Nanobody binding to a Clostridium DUF4440 domain-containing protein

The site on this Clostridium DUF4440 domain-containing protein mixes leucines and aromatic rings with charged side chains and exposed backbone. A binder must displace water from it without stranding polar groups that need partners. All structures and outcomes here are computed predictions, untested by experiment.

Target sequence: MLEKTILNLEKQLLDPVVRKTPEKLREFLSEDFIEFCSSGTIYRYNPNDTFFEENVSFKIMNFTCAELTEGYALATYKVDKIYEKENTIKSSIRSSIWKLIDSKWKMIFHQGTLIK

Starting nanobody: ELQLVESGGGLVQAGGSLTVSCAASGDLSNADKAGWSRQAPGKERELVAEIKRSGTTNYADTVKGRFTISRDNAKNTLYLQMNSLKPEDTAMYYCAALLTRLGSSSIHWGQGTQVTVSG

Numbering runs sequentially along each chain, not by an antibody scheme. Changes are always in the binder, and the partners a binder residue touches are always the target's. Each mutant is compared with the parent sequence, the best design so far, and its changes carry forward only where stated.

1. Problem: Gly103Thr + Ser104Gly + Ser106Ala alters CDR3. The Gly103 backbone hydrogen-bonds to Lys81, Ser104 bonds to Arg19 and the Phe51 backbone, and Ser106 has no steady partner. Claim: mutant and parent sequence bind about equally in the prediction. True or false? Solution: False; the mutant is predicted to bind worse. It cannot be placed reliably, and losing the Ser104 hydroxyl is only one possible cause.

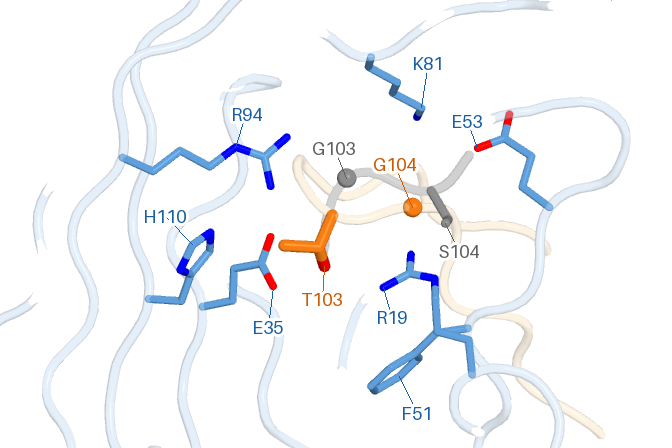
Gly103Thr + Ser104Gly near target Arg19, Phe51 and Lys81, with old side chains gray, new ones orange and target residues blue. In every panel, a dashed line is a polar contact in that particular model; the description keeps to bonds found in a majority of the models.

2. Problem: Arg53Ser shortens a CDR2 residue lying against Gly40. Is this mutant a stronger predicted binder? Solution: Yes, stronger in the prediction, and it becomes the parent sequence. Ser53 only grazes Thr41, so the benefit may come from removing bulk or charge.

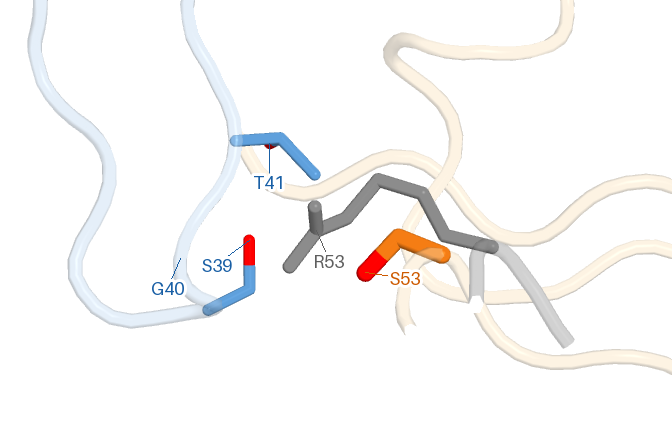
Arg53Ser beside target Ser39, Gly40 and Thr41.

3. Problem: Ser104Ile replaces the serine bonded to Arg19 and the Phe51 backbone. Is it correct to expect this mutant to outperform the parent sequence? Solution: Incorrect; predicted binding is far worse. No dependable pose emerges. In this version of the loop, isoleucine apparently cannot repay the lost hydrogen bonds.

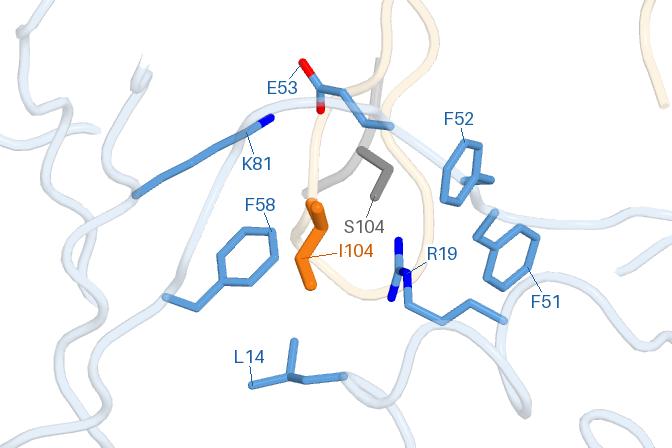
Ser104Ile near target Arg19, Phe51 and Phe58.

4. Problem: In Ser29Thr + Asp32Glu + Arg101Asn, the original Ser29 lacks a steady contact, Asp32 in CDR1 bonds to Ser39, and Arg101 rests on Tyr43 and Phe51. Claim: predicted binding stays about equal. True or false? Solution: False; it is predicted to be far worse. The pose is uncertain, though asparagine may be too short and polar to cover those rings.

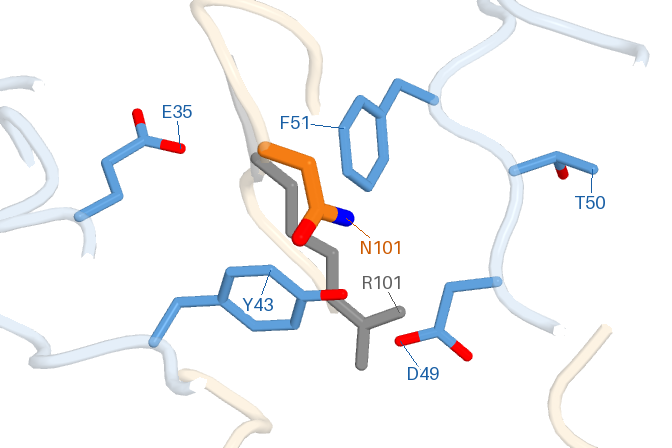
Arg101Asn near target Tyr43, Asp49 and Phe51.

5. Problem: Asp32Ser removes the carboxylate bonded to Ser39. Is the mutant expected to bind more strongly? Solution: No, it is predicted to bind about as well, and the parent sequence stays. Ser32 merely brushes Ser39 and Thr41, but new hydrogen bonds from binder Glu1 to Asn48 and Thr50 may compensate.

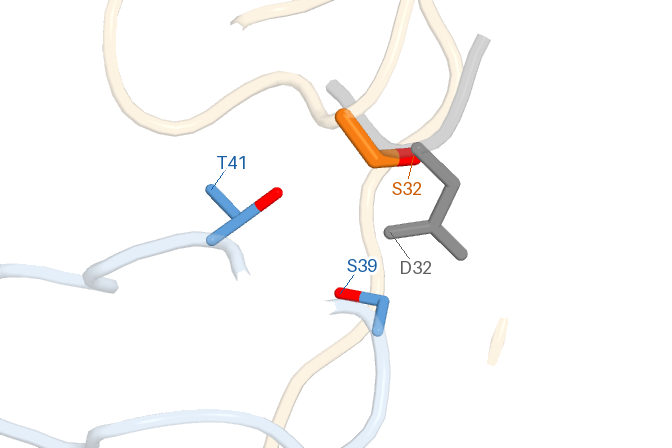
Asp32Ser beside target Ser39 and Thr41.

6. Problem: Asp32Glu + Arg101Leu + Ser104Trp alters the contacts of Asp32 with Ser39, Arg101 with Tyr43 and Phe51, and Ser104 with Arg19 and Phe51. Is it correct to expect it to outperform the parent sequence? Solution: Correct; modelled binding improves, and all three changes carry forward. Glu32 keeps the Ser39 bond, Leu101 additionally reaches Leu25 and Phe33, and Trp104 spreads over Leu14, Pro16, Arg19, Glu53, Val56 and Phe58. Greater nonpolar burial probably helps, though no single change can be credited.

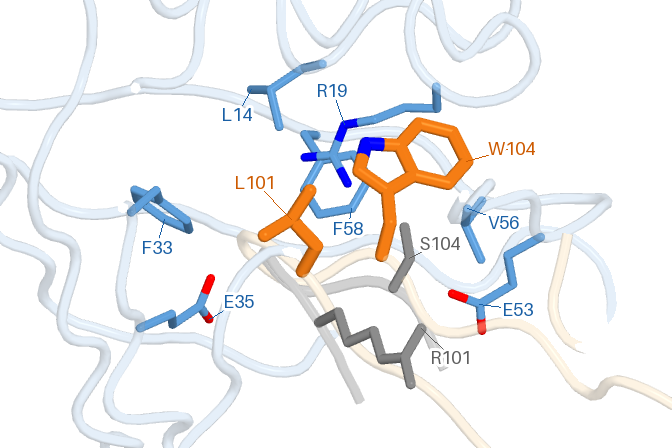
Arg101Leu + Ser104Trp among target Leu14, Arg19, Phe33 and Phe58.

7. Problem: Leu99Val shortens a CDR3 side chain touching Phe51. Claim: the two designs are predicted to bind about equally. True or false? Solution: False; computed binding is worse. Val99 still touches Phe51 and adds Tyr43, so the contacts do not explain the decline.

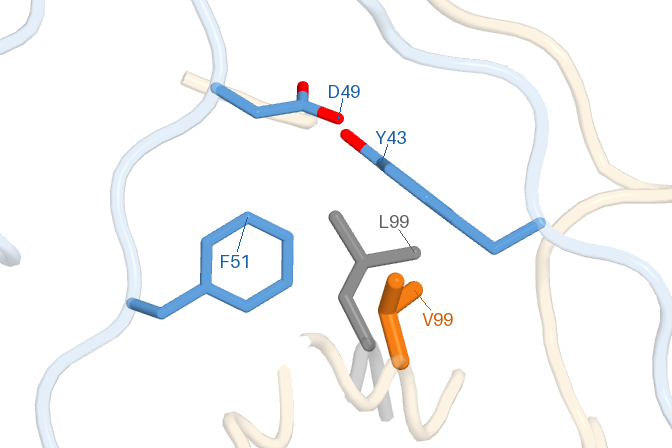
Leu99Val near target Tyr43, Asp49 and Phe51.

8. Problem: Consider Ser53Asn + Leu99Pro + Leu102Ile. Ser53 now bonds to Thr41, Leu99 touches Phe51, and Leu102 meets Met107 and His110 while its backbone bonds to Glu35. Is this a stronger predicted binder? Solution: No, it is predicted to be far weaker, with no reliable placement. Proline or the beta-branched isoleucine might distort CDR3.

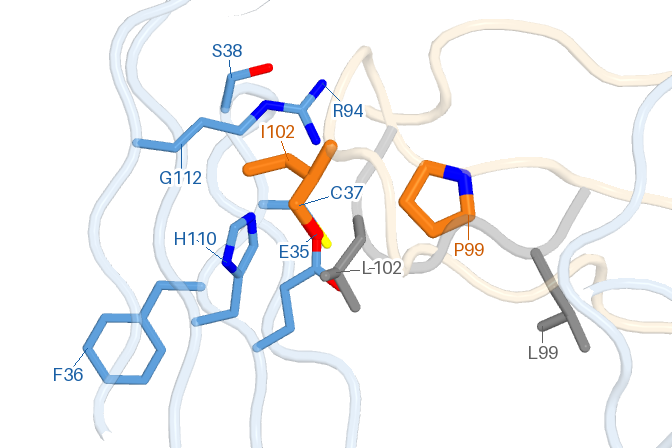
Leu99Pro + Leu102Ile near target Glu35, Cys37 and His110.

9. Problem: Before Ser29Met + Thr100Trp + Leu101Ser, Ser29 skims Thr41 and Ile42, Thr100 skims Cys37, Tyr43 and Phe51, and Leu101 sits among Leu25, Phe33, Tyr43 and Phe51. Is it correct to expect the mutant to outperform the parent sequence? Solution: Incorrect; it falls far behind in the prediction. Its contacts are unresolved, but serine could leave the nonpolar pocket unfilled, and tryptophan could crowd the loop.

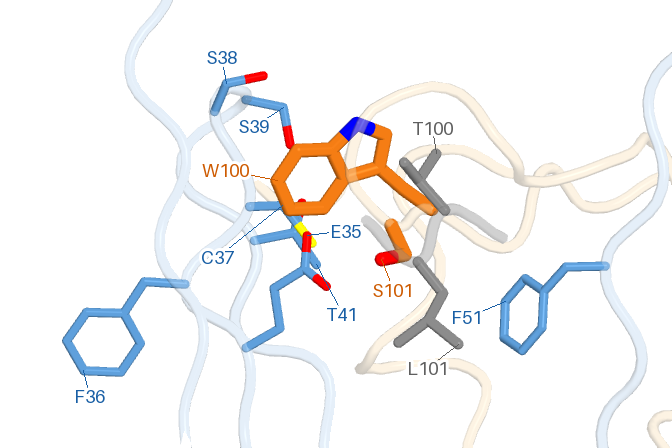
Thr100Trp + Leu101Ser laid onto the parent sequence's pose, near target Glu35, Cys37 and Phe51.

10. Problem: Asn30Trp enlarges a CDR1 residue that touches Tyr43 and bonds to the Arg44 backbone. Claim: predicted binding is about unchanged. True or false? Solution: False; it is predicted to be far worse. No trustworthy pose results, possibly because the large ring cannot fit against the target strand and preserve that bond.

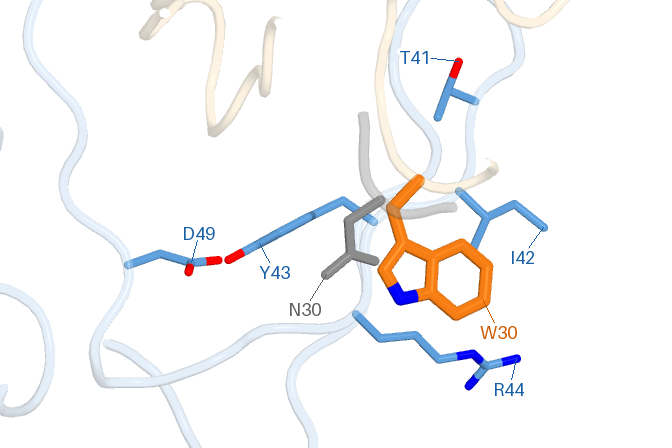
Asn30Trp beside target Ile42, Tyr43 and Arg44.

11. Problem: Ser53Asn + Thr100Ile + Trp104Ile replaces the serine bonded to Thr41, the threonine skimming Cys37, and the tryptophan covering the patch around Arg19 and Phe58. Is this a stronger predicted binder? Solution: Yes, stronger as modelled, and it becomes the parent sequence. Asn53 rests on Thr41, Ile100 on Cys37, and Ile104 on Arg19, Phe51 and Phe58, while binder Glu32 gains a bond to Thr41. A closer overall fit may be responsible. The contrast with mutant 3 suggests that Ile104 depends on its neighbours.

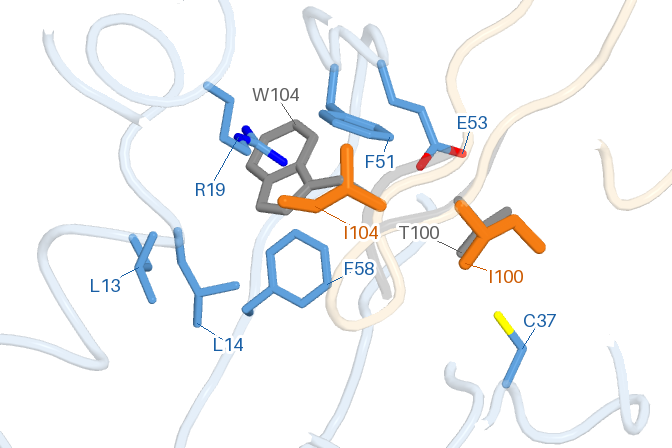
Thr100Ile + Trp104Ile near target Arg19, Cys37, Phe51 and Phe58.

12. Problem: Leu101Phe puts a ring where leucine contacts Leu25, Leu29, Phe33, Tyr43 and Phe51. Is it correct to expect it to outperform the parent sequence? Solution: Correct; predicted binding improves, and the change is kept. Phe101 gives up Tyr43 but reaches Leu13, probably filling the hydrophobic pocket more completely.

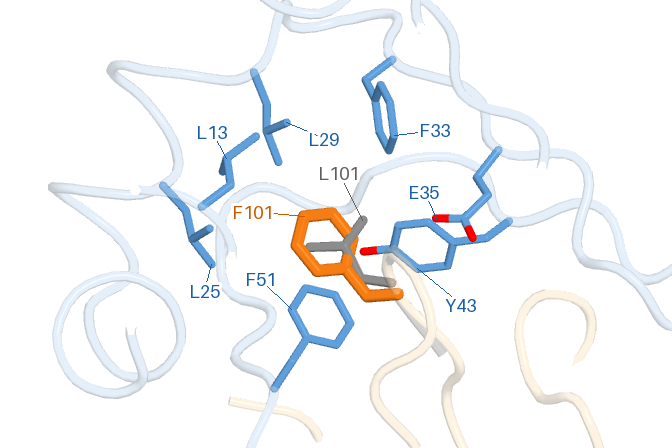
Leu101Phe among target Leu13, Leu25, Leu29, Phe33 and Phe51.

13. Problem: Ile100Thr + Phe101Leu + Leu102Met replaces the isoleucine on Cys37, the ring in the pocket, and the leucine touching Leu13, Leu14, Met107 and His110. Claim: predicted binding stays about equal. True or false? Solution: False; modelled binding is worse. Thr100 makes only glancing contacts, Leu101 misses Leu13, Leu25 and Leu29, and Met102 loses Leu14. Looser packing is the likely cause.

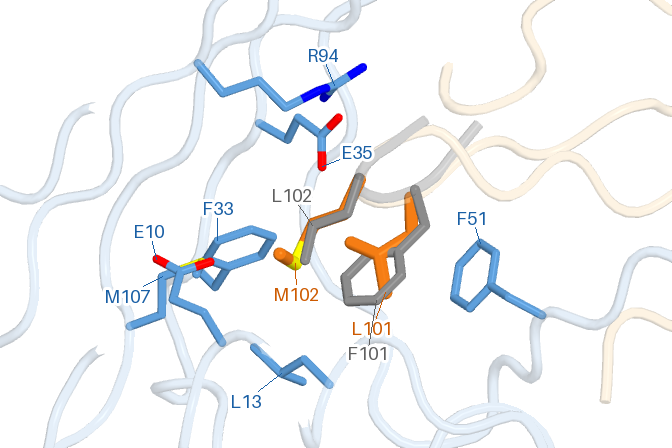
Phe101Leu + Leu102Met near target Leu13, Phe33, Phe51 and Met107.

14. Problem: Consider Phe101Leu + Ser105Asn + Ser106Thr. Phe101 occupies the pocket, the Ser105 backbone bonds to Glu53, and Ser106 touches Phe51 and bonds to the Phe52 backbone. Is this a stronger predicted binder? Solution: No, it is predicted to be far weaker. Both bonds survive, but Leu101 trades Leu13 for Tyr43, and binder Ile100 leaves Cys37. Losing the ring probably contributes, although the contacts do not explain so large a drop.

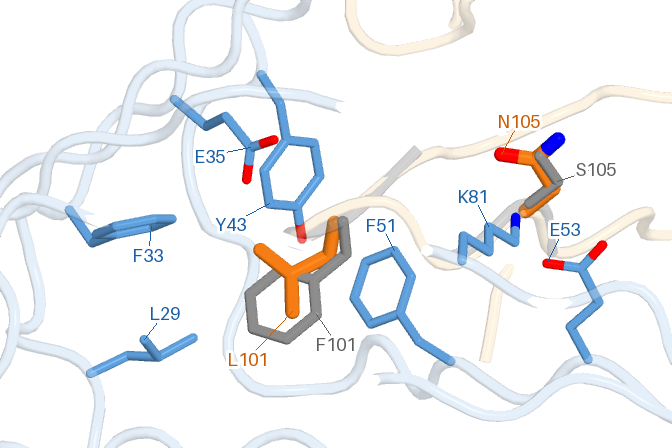
Phe101Leu + Ser105Asn near target Phe33, Tyr43, Phe51 and Glu53.

15. Problem: Before Asn53Gln + Gly103Tyr + Ile104Glu, Asn53 touches Thr41, the Gly103 backbone bonds to Lys81, and Ile104 meets Arg19, Phe51, Phe52 and Phe58. Is it correct to expect the mutant to outperform the parent sequence? Solution: Incorrect; computed binding is far worse. Tyr103 gains partners including Leu14, Phe58 and Tyr77, and Glu104 forms a salt bridge with Arg19. However, the pose shifts, breaking the bonds from binder Glu32 to Thr41 and binder Ser106 to Phe52. That displacement, or burying a charge, may outweigh the gains.

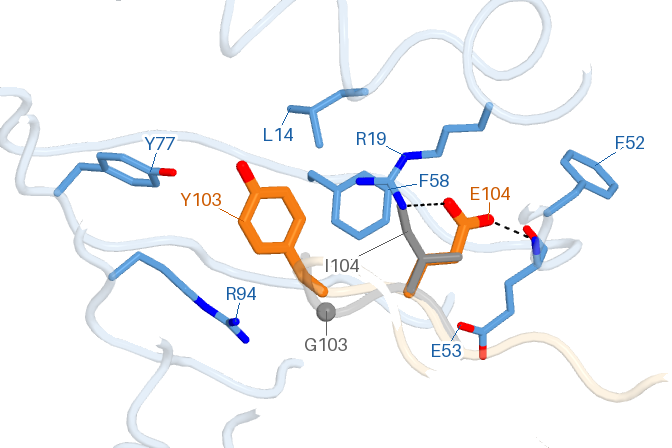
Gly103Tyr + Ile104Glu near target Leu14, Arg19, Phe58 and Tyr77.

16. Problem: Asn53Leu + Phe101Met + Ile104Leu changes the residues on Thr41, in the pocket, and between Arg19 and Phe58, respectively. Claim: the two designs are predicted to bind about equally. True or false? Solution: False; the mutant is expected to bind far worse. Its pose is uncertain, but the result suggests that hydrophobicity without a matching shape is insufficient.

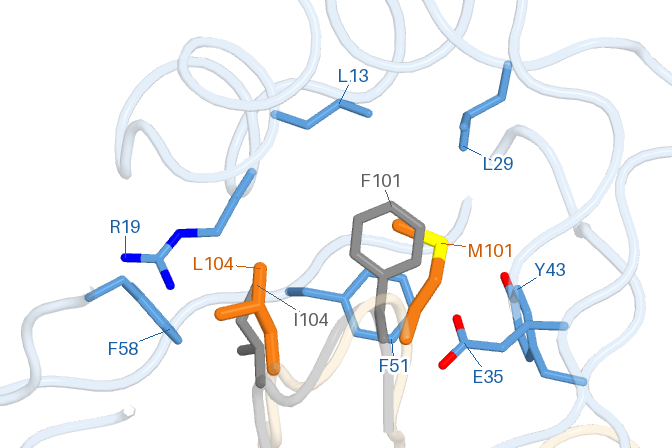
Phe101Met + Ile104Leu near target Leu13, Arg19, Phe51 and Phe58.

The best design overall is mutant 12, which has a confidently modelled interface and is predicted to bind far better than the start. It carries Asp32Glu + Arg53Asn + Thr100Ile + Arg101Phe + Ser104Ile.

Final sequence: ELQLVESGGGLVQAGGSLTVSCAASGDLSNAEKAGWSRQAPGKERELVAEIKNSGTTNYADTVKGRFTISRDNAKNTLYLQMNSLKPEDTAMYYCAALLIFLGISSIHWGQGTQVTVSG

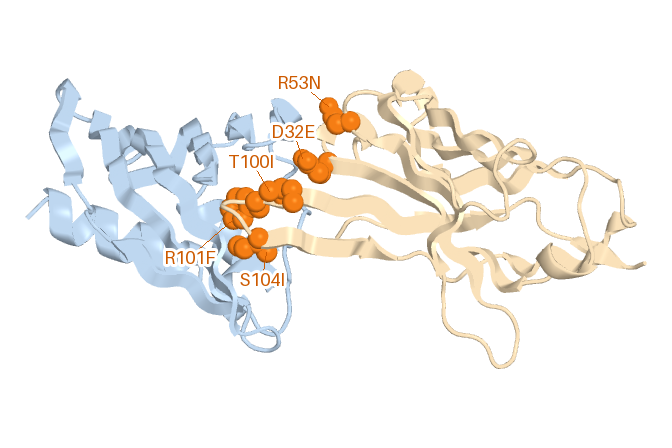
The whole final complex, with the target pale blue, the binder pale orange and side chains that differ from the start as orange spheres.

The predictions favor a closely fitted, nonpolar CDR3. The clearest preference is phenylalanine over leucine at binder position 101, in the pocket formed by target Leu13, Leu25, Leu29, Phe33 and Phe51. Around it, Leu99 covers Phe51, Leu102 meets Met107 and His110, Ile100 lies on Cys37, and Ile104 contacts Arg19 and nearby phenylalanines. The two isoleucines are supported only in combination with other changes.

Polar contacts surround this core in the favored design: binder Asn30 bonds to the Arg44 backbone, Glu32 to Ser39 and Thr41, Ser106 to the Phe52 backbone, and the CDR3 backbone to Glu35, Lys81 and Glu53. In the binder, the predictions disfavor tryptophan at 30, arginine at 53 and valine at 99. Combined changes also caution against proline at 99, small polar residues at 101 and replacing Gly103. Extra contacts alone do not ensure better predicted binding.